A lysine flanked by two methionines, the classic attachment point for biotin, sits in a loop of the target, the biotin carboxyl carrier protein subunit of acetyl-CoA carboxylase from an unclassified Roseovarius.

Target: MARTEITATVTGSVWEVPVSVGDSVLEGDELVVAEAMKMEIAIAATVSGTVVELRVAKDDEIEEGAVIAVIES

Starting minibinder, 81 residues: SLDPDADIAFGFNREKDKFILVVRRGGRTYLYDLEELARRFPDFAREIMSSPMFLKYVRRRFRSGDRRFKARLRRLLRLVQ

Structure prediction before any mutation:
Amino acid sequence: MARTEITATVTGSVWEVPVSVGDSVLEGDELVVAEAMKMEIAIAATVSGTVVELRVAKDDEIEEGAVIAVIES
Amino acid sequence: SLDPDADIAFGFNREKDKFILVVRRGGRTYLYDLEELARRFPDFAREIMSSPMFLKYVRRRFRSGDRRFKARLRRLLRLVQ
């Protein structure tokens, strides 16, 4: 079993979190949608697995490089 | 091929109606106009646009996308074909 940390690619605010802890996801599935400088940026799973941690919620501020989710595969 | 150590994300600039590629590498973040990449480096752009991340990004937004989003997507796809 491996745990993969998903990090924010941009600094901004969380617009949408379309998954919940316990969800199964496939590579490319969106975990967090951020708003940054009028851009909607989708941060996606880099591996398939189960969402075991979700460290952000809608309207949170996030900083690039911060861990926002953890996928167990 | 993309750098395996880079984090990537896709986005859309609603003000300028442009697809954006975000690359985070070595602690730095780079923003690219995806149409410009497709014009200058079509083989590279085709590779990243074949990824599950891009395909799911556009698929998730196609139903709710307005005419400008769809027109920009169509233009982008033509540039890499």
């Amino acid at each position: 079993m491996a745990r993969t940390e998903i990090t924010a690619t941009v600094t901004g605010s969380v617009w949408e979190v379309p998954v919940s802890v316990g969800d199964s996801v496939l590579e490319g599935d969106e975990l967090v949608v951020a708003e940054a400088m009028k851009m909607e940026i989708a941060i996606a799973a880099t591996v398939s697995g189960t969402v075991v941690e979700l460290r952000v919620a809608k309207d949170d501020e996030i900083e690039e490089g911060a861990v926002i989710a953890v996928i167990e595969s | 091929s993309l750098d395996p150590d880079a984090d990537i994300a896709f986005g859309f600039n609603r003000e300028k109606d442009k697809f954006i590629l975000v690359v985070r590498r070595g602690g730095r973040t780079y923003l690219y106009d995806l149409e410009e990449l497709a014009r200058r480096f079509p083989d590279f752009a085709r590779e990243i646009m074949s990824s599950p991340m891009f395909l799911k990004y556009v698929r998730r937004r196609f139903r709710s996308g307005d005419r400008r989003f769809k027109a920009r997507l169509r233009r982008l796809l033509r540039l890499v074909q």

The binder's first strand pairs with the target strand that follows this lysine, Lys38, while its third helix faces the target's acidic Glu16, Asp29 and Glu30. Every structure and outcome here is computed, and none is measured. Each step changes the parent, the best design so far.

Binder Asn13, in the first strand, rests against target Met39. What does N13W do?

Result: It is predicted to diminish binding. Trp13 still touches Met39, but binder Leu31 shifts from there to target Met37, and binder Arg14 loses its backbone hydrogen bond to Lys38. The bulky ring probably displaces its neighbours.

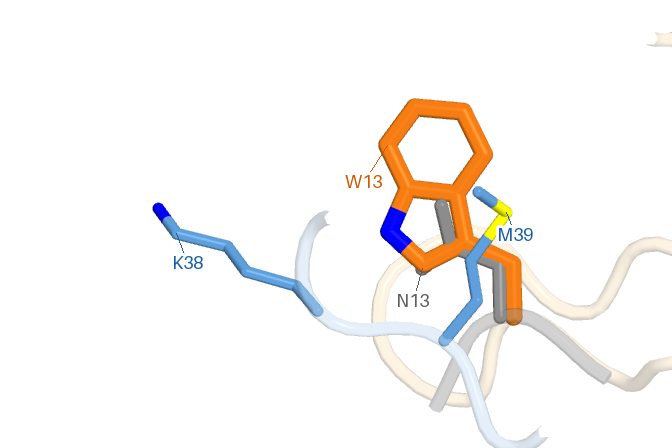
N13W beside target Lys38 and Met39, with the old side chain gray, the new one orange and the target's residues blue. The close-ups each come from a single predicted structure, whose polar contacts are dashed; the description keeps to bonds found in a majority of the models.

Binder Ser1 has no steady target contact, while Tyr57, in the third helix, covers target Ala42 and hydrogen-bonds to the backbone of target Glu40. What follows from S1G with Y57S?

Result: The variant is a far poorer predicted binder and cannot be placed reliably. Losing the ring is the likelier cause, though two changes are involved.

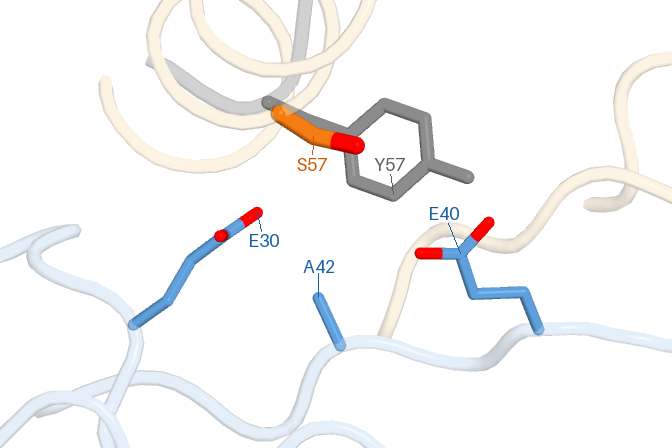
Y57S near target Glu30, Glu40 and Ala42.

What about Y57K alone, at that same contact with target Glu40 and Ala42?

Result: This is expected to hurt greatly, and the binding mode becomes uncertain. Despite the acids nearby, a flexible, charged chain seems a poor substitute for a flat ring.

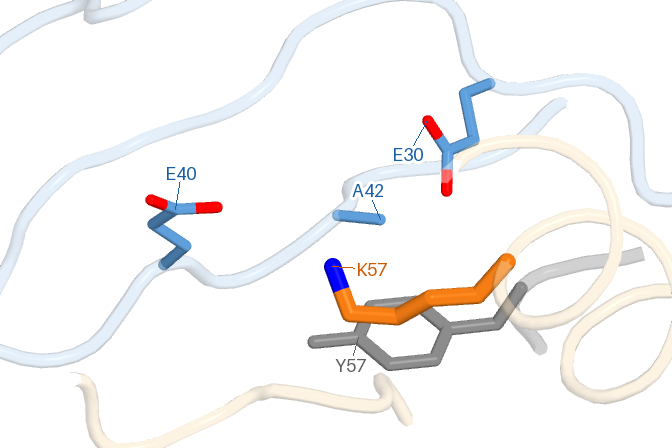
Y57K with target Glu30, Glu40 and Ala42.

Binder Gly11 grazes target Glu40 and Ile41, loop residue Arg14 bonds to the Lys38 backbone, and helical Arg60 touches target Pro18 and forms salt bridges with Glu16 and Glu30. How do G11A, R14Y and R60Q fare?

Result: A weaker binder is expected. Ala11 meets target Met39 and Ile41, and Tyr14 hydrogen-bonds to target Glu35. But Gln60 offers only neutral contacts with target Gly28 and Glu30, and binder Val22 leaves target Val10 and Ile41. The losses may outweigh the gains.

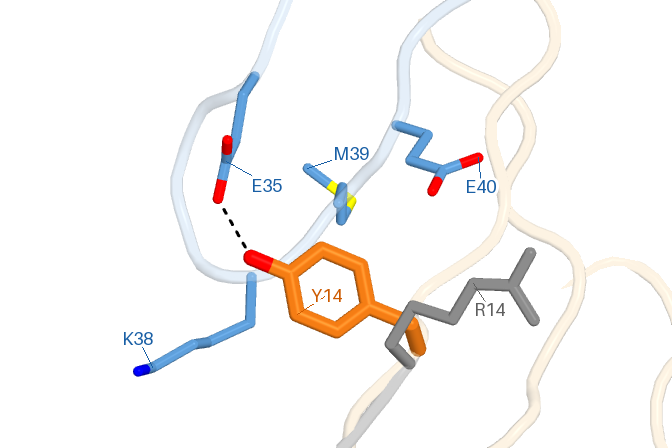
R14Y among target Glu35, Lys38, Met39 and Glu40.

Binder Asp7 hydrogen-bonds to target Thr7. In the helix, Lys56 bonds to the target's Glu27 backbone and pairs with Asp29, while Arg61 pairs with Glu30 and Glu40. What comes of D7Q, K56V and R61H?

Result: Predicted binding is greatly diminished. Gln7 keeps Thr7 and reaches target Thr9, but Val56 touches only target Gly28, and His61 merely hydrogen-bonds to Glu30. The lost salt bridges are a plausible cause.

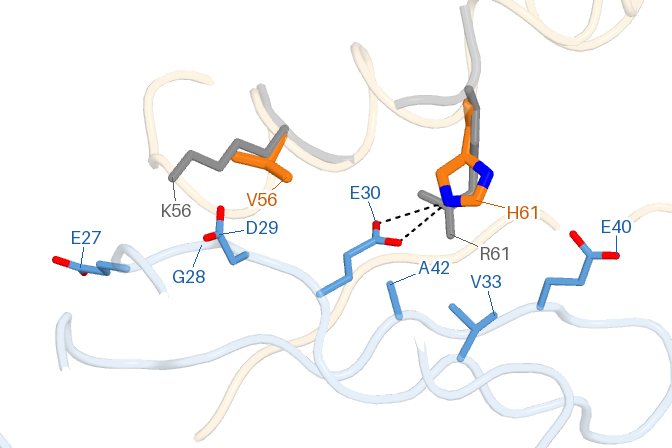
K56V and R61H facing target Glu27, Gly28, Asp29, Glu30 and Glu40.

Binder Asn13 touches target Met39, and Arg61 bridges target Glu30 and Glu40. What happens with N13Y and R61K?

Result: The pair is expected to hurt badly, leaving no dependable placement. Tyrosine may crowd position 13, or lysine may span two acids less well than arginine's forked tip.

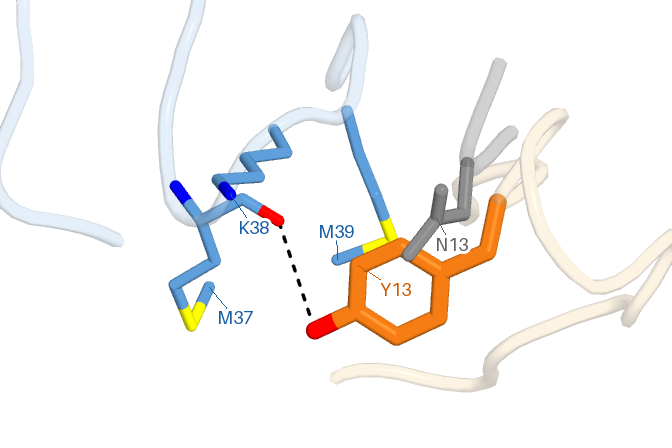
N13Y beside target Met37, Lys38 and Met39.

Binder Phe10 and Phe12 make backbone hydrogen bonds to target Ala42 and Glu40, next to Asn13's contact with Met39. How does the strand take F10I, F12V and N13P?

Result: This is a much poorer predicted binder, with an uncertain position. Proline lacks a backbone NH and often disrupts strands, making it one suspect of three.

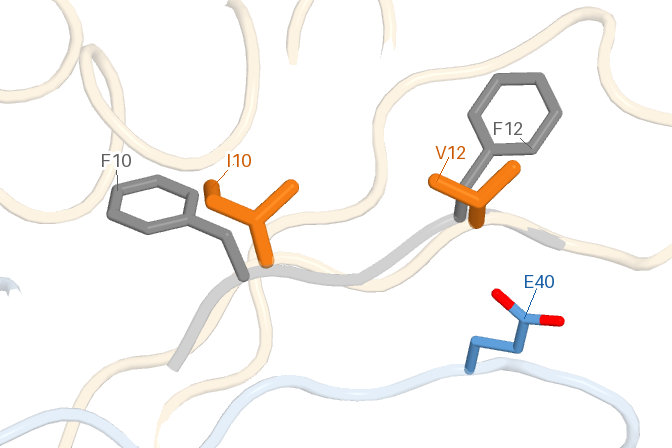
F10I and F12V near target Glu40.

Binder Phe10, Asn13 and Tyr57 together contact target Met39, Glu40 and Ala42. What is the effect of F10Y, N13Q and Y57H?

Result: A far weaker binder is expected, and no clear arrangement emerges. Histidine's smaller, polar ring may cover Ala42 poorly, but its effect is not isolated.

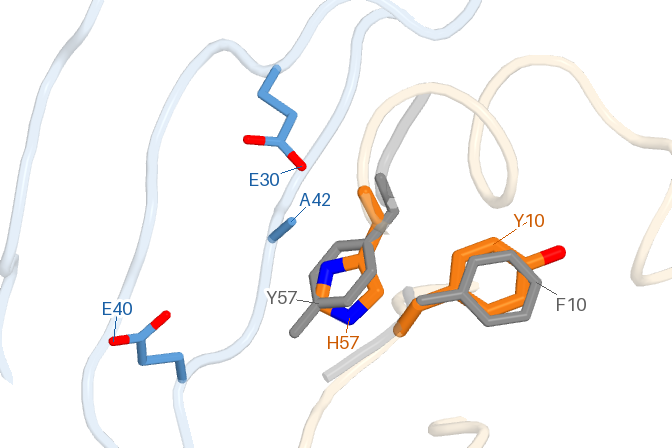
F10Y and Y57H near target Glu30, Glu40 and Ala42.

Binder Ile8 brushes target Thr9, Arg14 bonds to the Lys38 backbone, and Lys56 pairs with target Asp29. Where do I8V, R14I and K56E lead?

Result: They are predicted to diminish binding sharply, with no trustworthy complex. Repulsion between Glu56 and the target's acids could contribute.

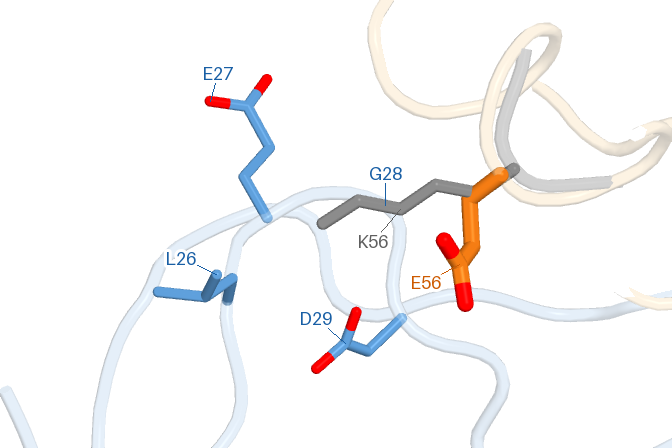
K56E opposite target Leu26, Glu27, Gly28 and Asp29.

Binder Phe12 pairs with target Glu40 through its backbone. What does F12Q do by itself?

Result: It is expected to hurt considerably. Gln12 keeps the pairing and adds a hydrogen bond to Glu40, but binder Tyr57 loses its bond to that residue's backbone, and Asn13 leaves target Met39. In these surroundings, glutamine may unsettle its neighbours.

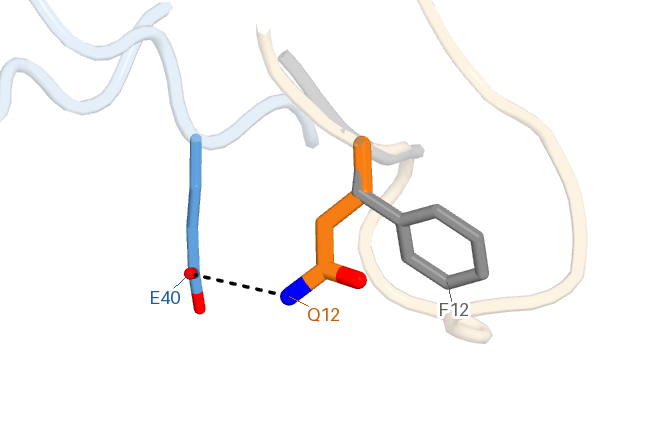
F12Q beside target Glu40.

Binder Arg24, in the second strand, lies against target Glu64. How does R24V fare?

Result: The variant is a far poorer predicted binder, with no settled position. Valine probably lacks the reach, and perhaps the charge, that this edge of the site favors.

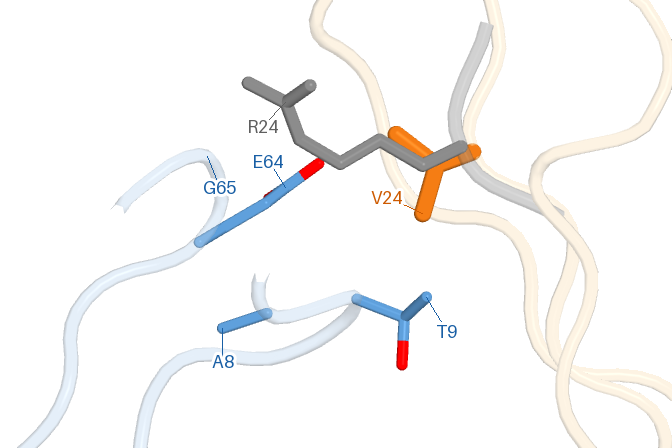
R24V near target Ala8, Thr9, Glu64 and Gly65.

Binder Phe10 and Arg14 make backbone bonds to target Ala42 and Lys38. What do F10A and R14Y bring?

Result: They are predicted to diminish binding. Both bonds survive, and Tyr14 reaches target Trp15, Glu35 and Met39, while binder Pro52 leaves target Glu27. Removing Phe10's ring may loosen the binder's own core, though both steps with Tyr14 fall short.

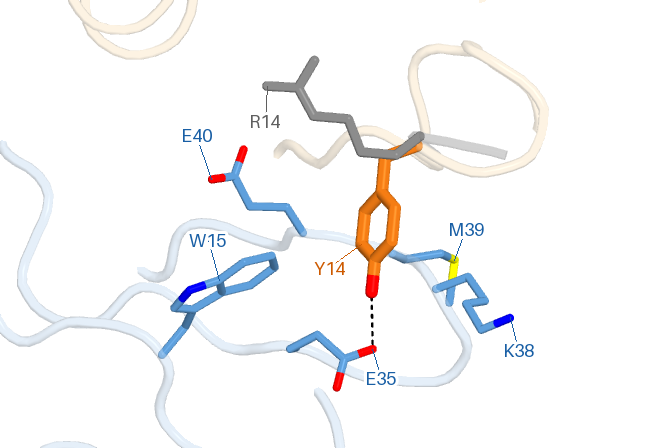
R14Y among target Trp15, Glu35, Lys38, Met39 and Glu40.

Binder Gly11 lies close to target Glu40 and Ile41, Phe12 pairs with Glu40, and Lys56 with Asp29. What follows from G11K, F12M and K56R?

Result: A much weaker binder is expected, and its placement is unreliable. Lysine may not fit where glycine sat, but any of the three could be responsible.

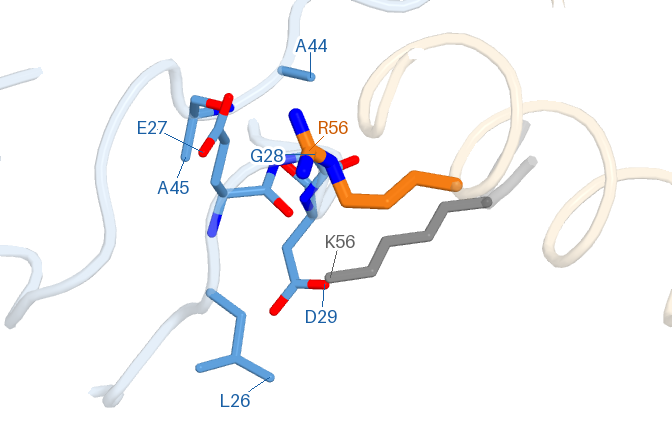
K56R near target Glu27, Gly28 and Asp29, with the variant overlaid on the parent's pose.

Binder Ile48, in the second helix, has no steady target contact. What does I48L do?

Result: It is predicted to boost binding, and the variant becomes the parent. Leu48 makes no steady contact either, while binder Pro52 leaves target Glu27 and Tyr57 loses its backbone bond to Glu40. The contacts do not explain the gain; leucine may simply suit the helix better.

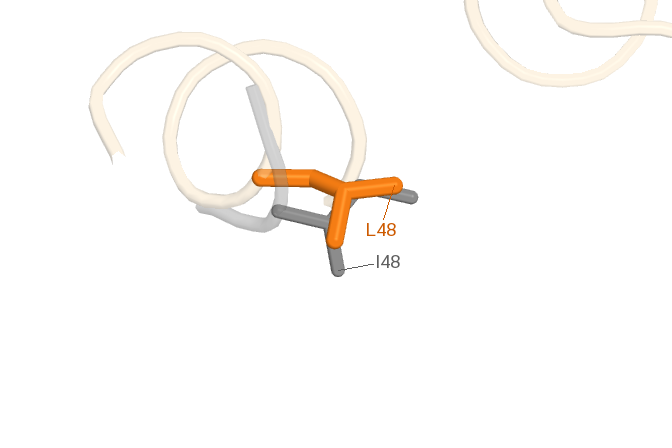
I48L, with no target residue close enough to draw.

Binder Asp7 bonds to target Thr7, Phe12 pairs with Glu40, and Tyr57 still covers Ala42. What comes of D7E, F12Q and Y57F?

Result: This is a better predicted binder, and all three changes carry forward. Glu7 and Phe57 keep those contacts, and Gln12 again adds a hydrogen bond to Glu40. Since F12Q alone was expected to hurt the starting design, context matters: perhaps glutamine fits once no tyrosine hydroxyl competes near Glu40.

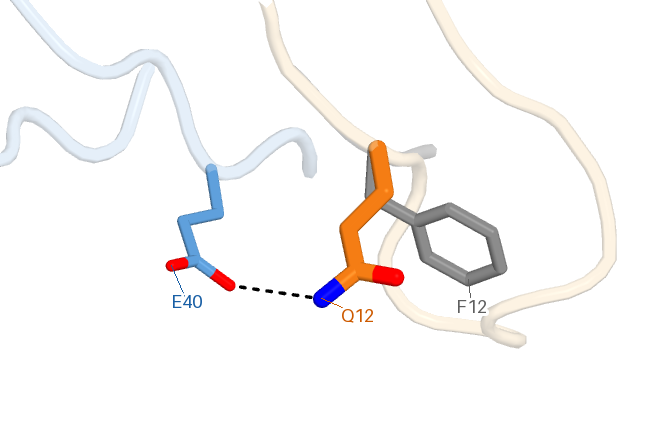
F12Q next to target Glu40.

Binder Leu31, in the third strand, touches target Met37 and Met39, and helical Met53 touches target Ala44. How do L31F and M53Q fare?

Result: The pair is expected to help and joins the parent. Phe31 keeps both methionines and adds target Val10, while Gln53 turns to target Gly28. Binder Arg14 trades its Lys38 contacts for a salt bridge with Glu40. Fuller coverage of the hydrophobic patch may contribute, though neither change is isolated.

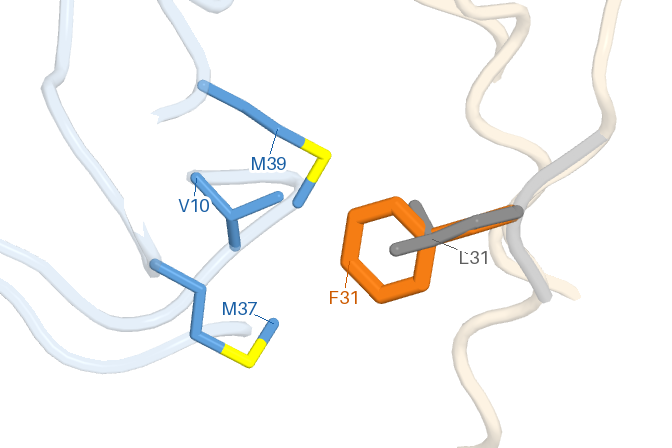
L31F against target Val10, Met37 and Met39.

Binder Arg24 now rests on target Thr9, and Arg61 still bridges Glu30 and Glu40. What happens with R24W and R61T?

Result: Predicted binding is strongly diminished, and the complex becomes uncertain. Threonine cannot make salt bridges, and tryptophan may fit poorly at position 24.

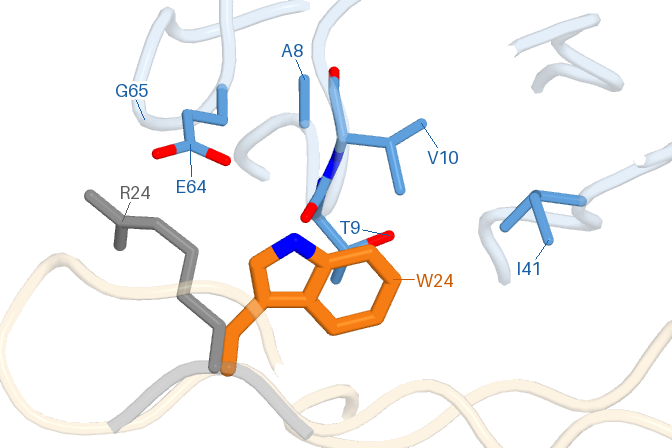
R24W near target Thr9, Val10, Ile41 and Glu64, with the variant overlaid on the parent's pose.

Binder Glu15, in a loop, skims target Lys38, while Asp17 and Phe19 in the second strand have no steady target contact. What do E15D, D17A and F19I do?

Result: A far weaker binder is expected. The new residues gain no contacts, while binder Gln12 loses its side-chain hold on target Glu40 and Val22 leaves target Val10. The effect is probably indirect, through the shape of the binder's sheet.

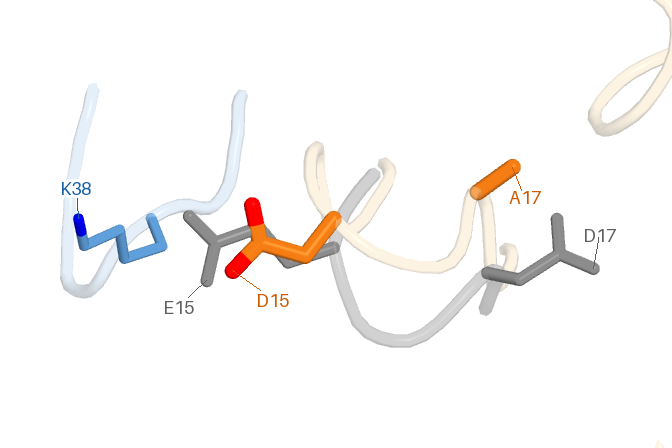
E15D and D17A near target Lys38.

The best design carries D7E, F12Q, L31F, I48L, M53Q and Y57F. It is a far better predicted binder than the start, with a confidently modelled interface.

Final sequence: SLDPDAEIAFGQNREKDKFILVVRRGGRTYFYDLEELARRFPDFARELMSSPQFLKFVRRRFRSGDRRFKARLRRLLRLVQ

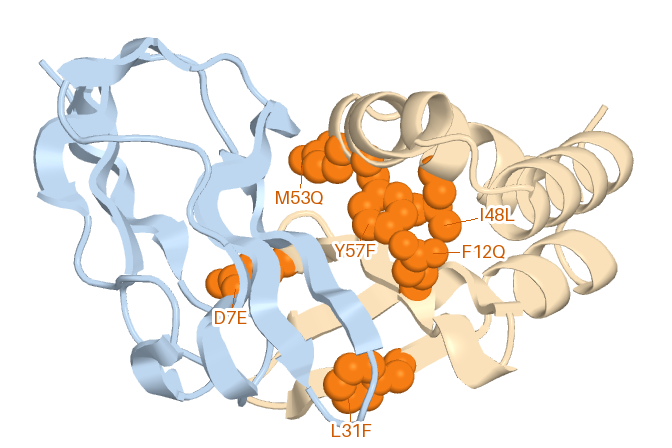
The final complex, with the target pale blue, the binder pale orange and the side chains that differ from the start as orange spheres.

The predictions favor a binder strand whose positions 10 and 12 pair with the backbone of target Glu40 and Ala42, with an acid at 7 bonding to target Thr7. They favor hydrophobic side chains at binder 20, 22 and 31 over target Val10, Met37, Met39 and Ile41, and a six-membered aromatic ring at 57 over Ala42. Binder Lys56, Arg60 and Arg61 supply positive charge for target Glu16, Asp29, Glu30 and Glu40, and position 24 does best with arginine. Glutamine at 12 is favored only in company with Glu7, Leu48 and Phe57.

The predictions argue against bulky rings at 13, lysine at 57 and valine at 24. Less cleanly, because several changes came together, they disfavor proline in the pairing strand, removing the helix's positive charges and disturbing the residues that support the binder's sheet.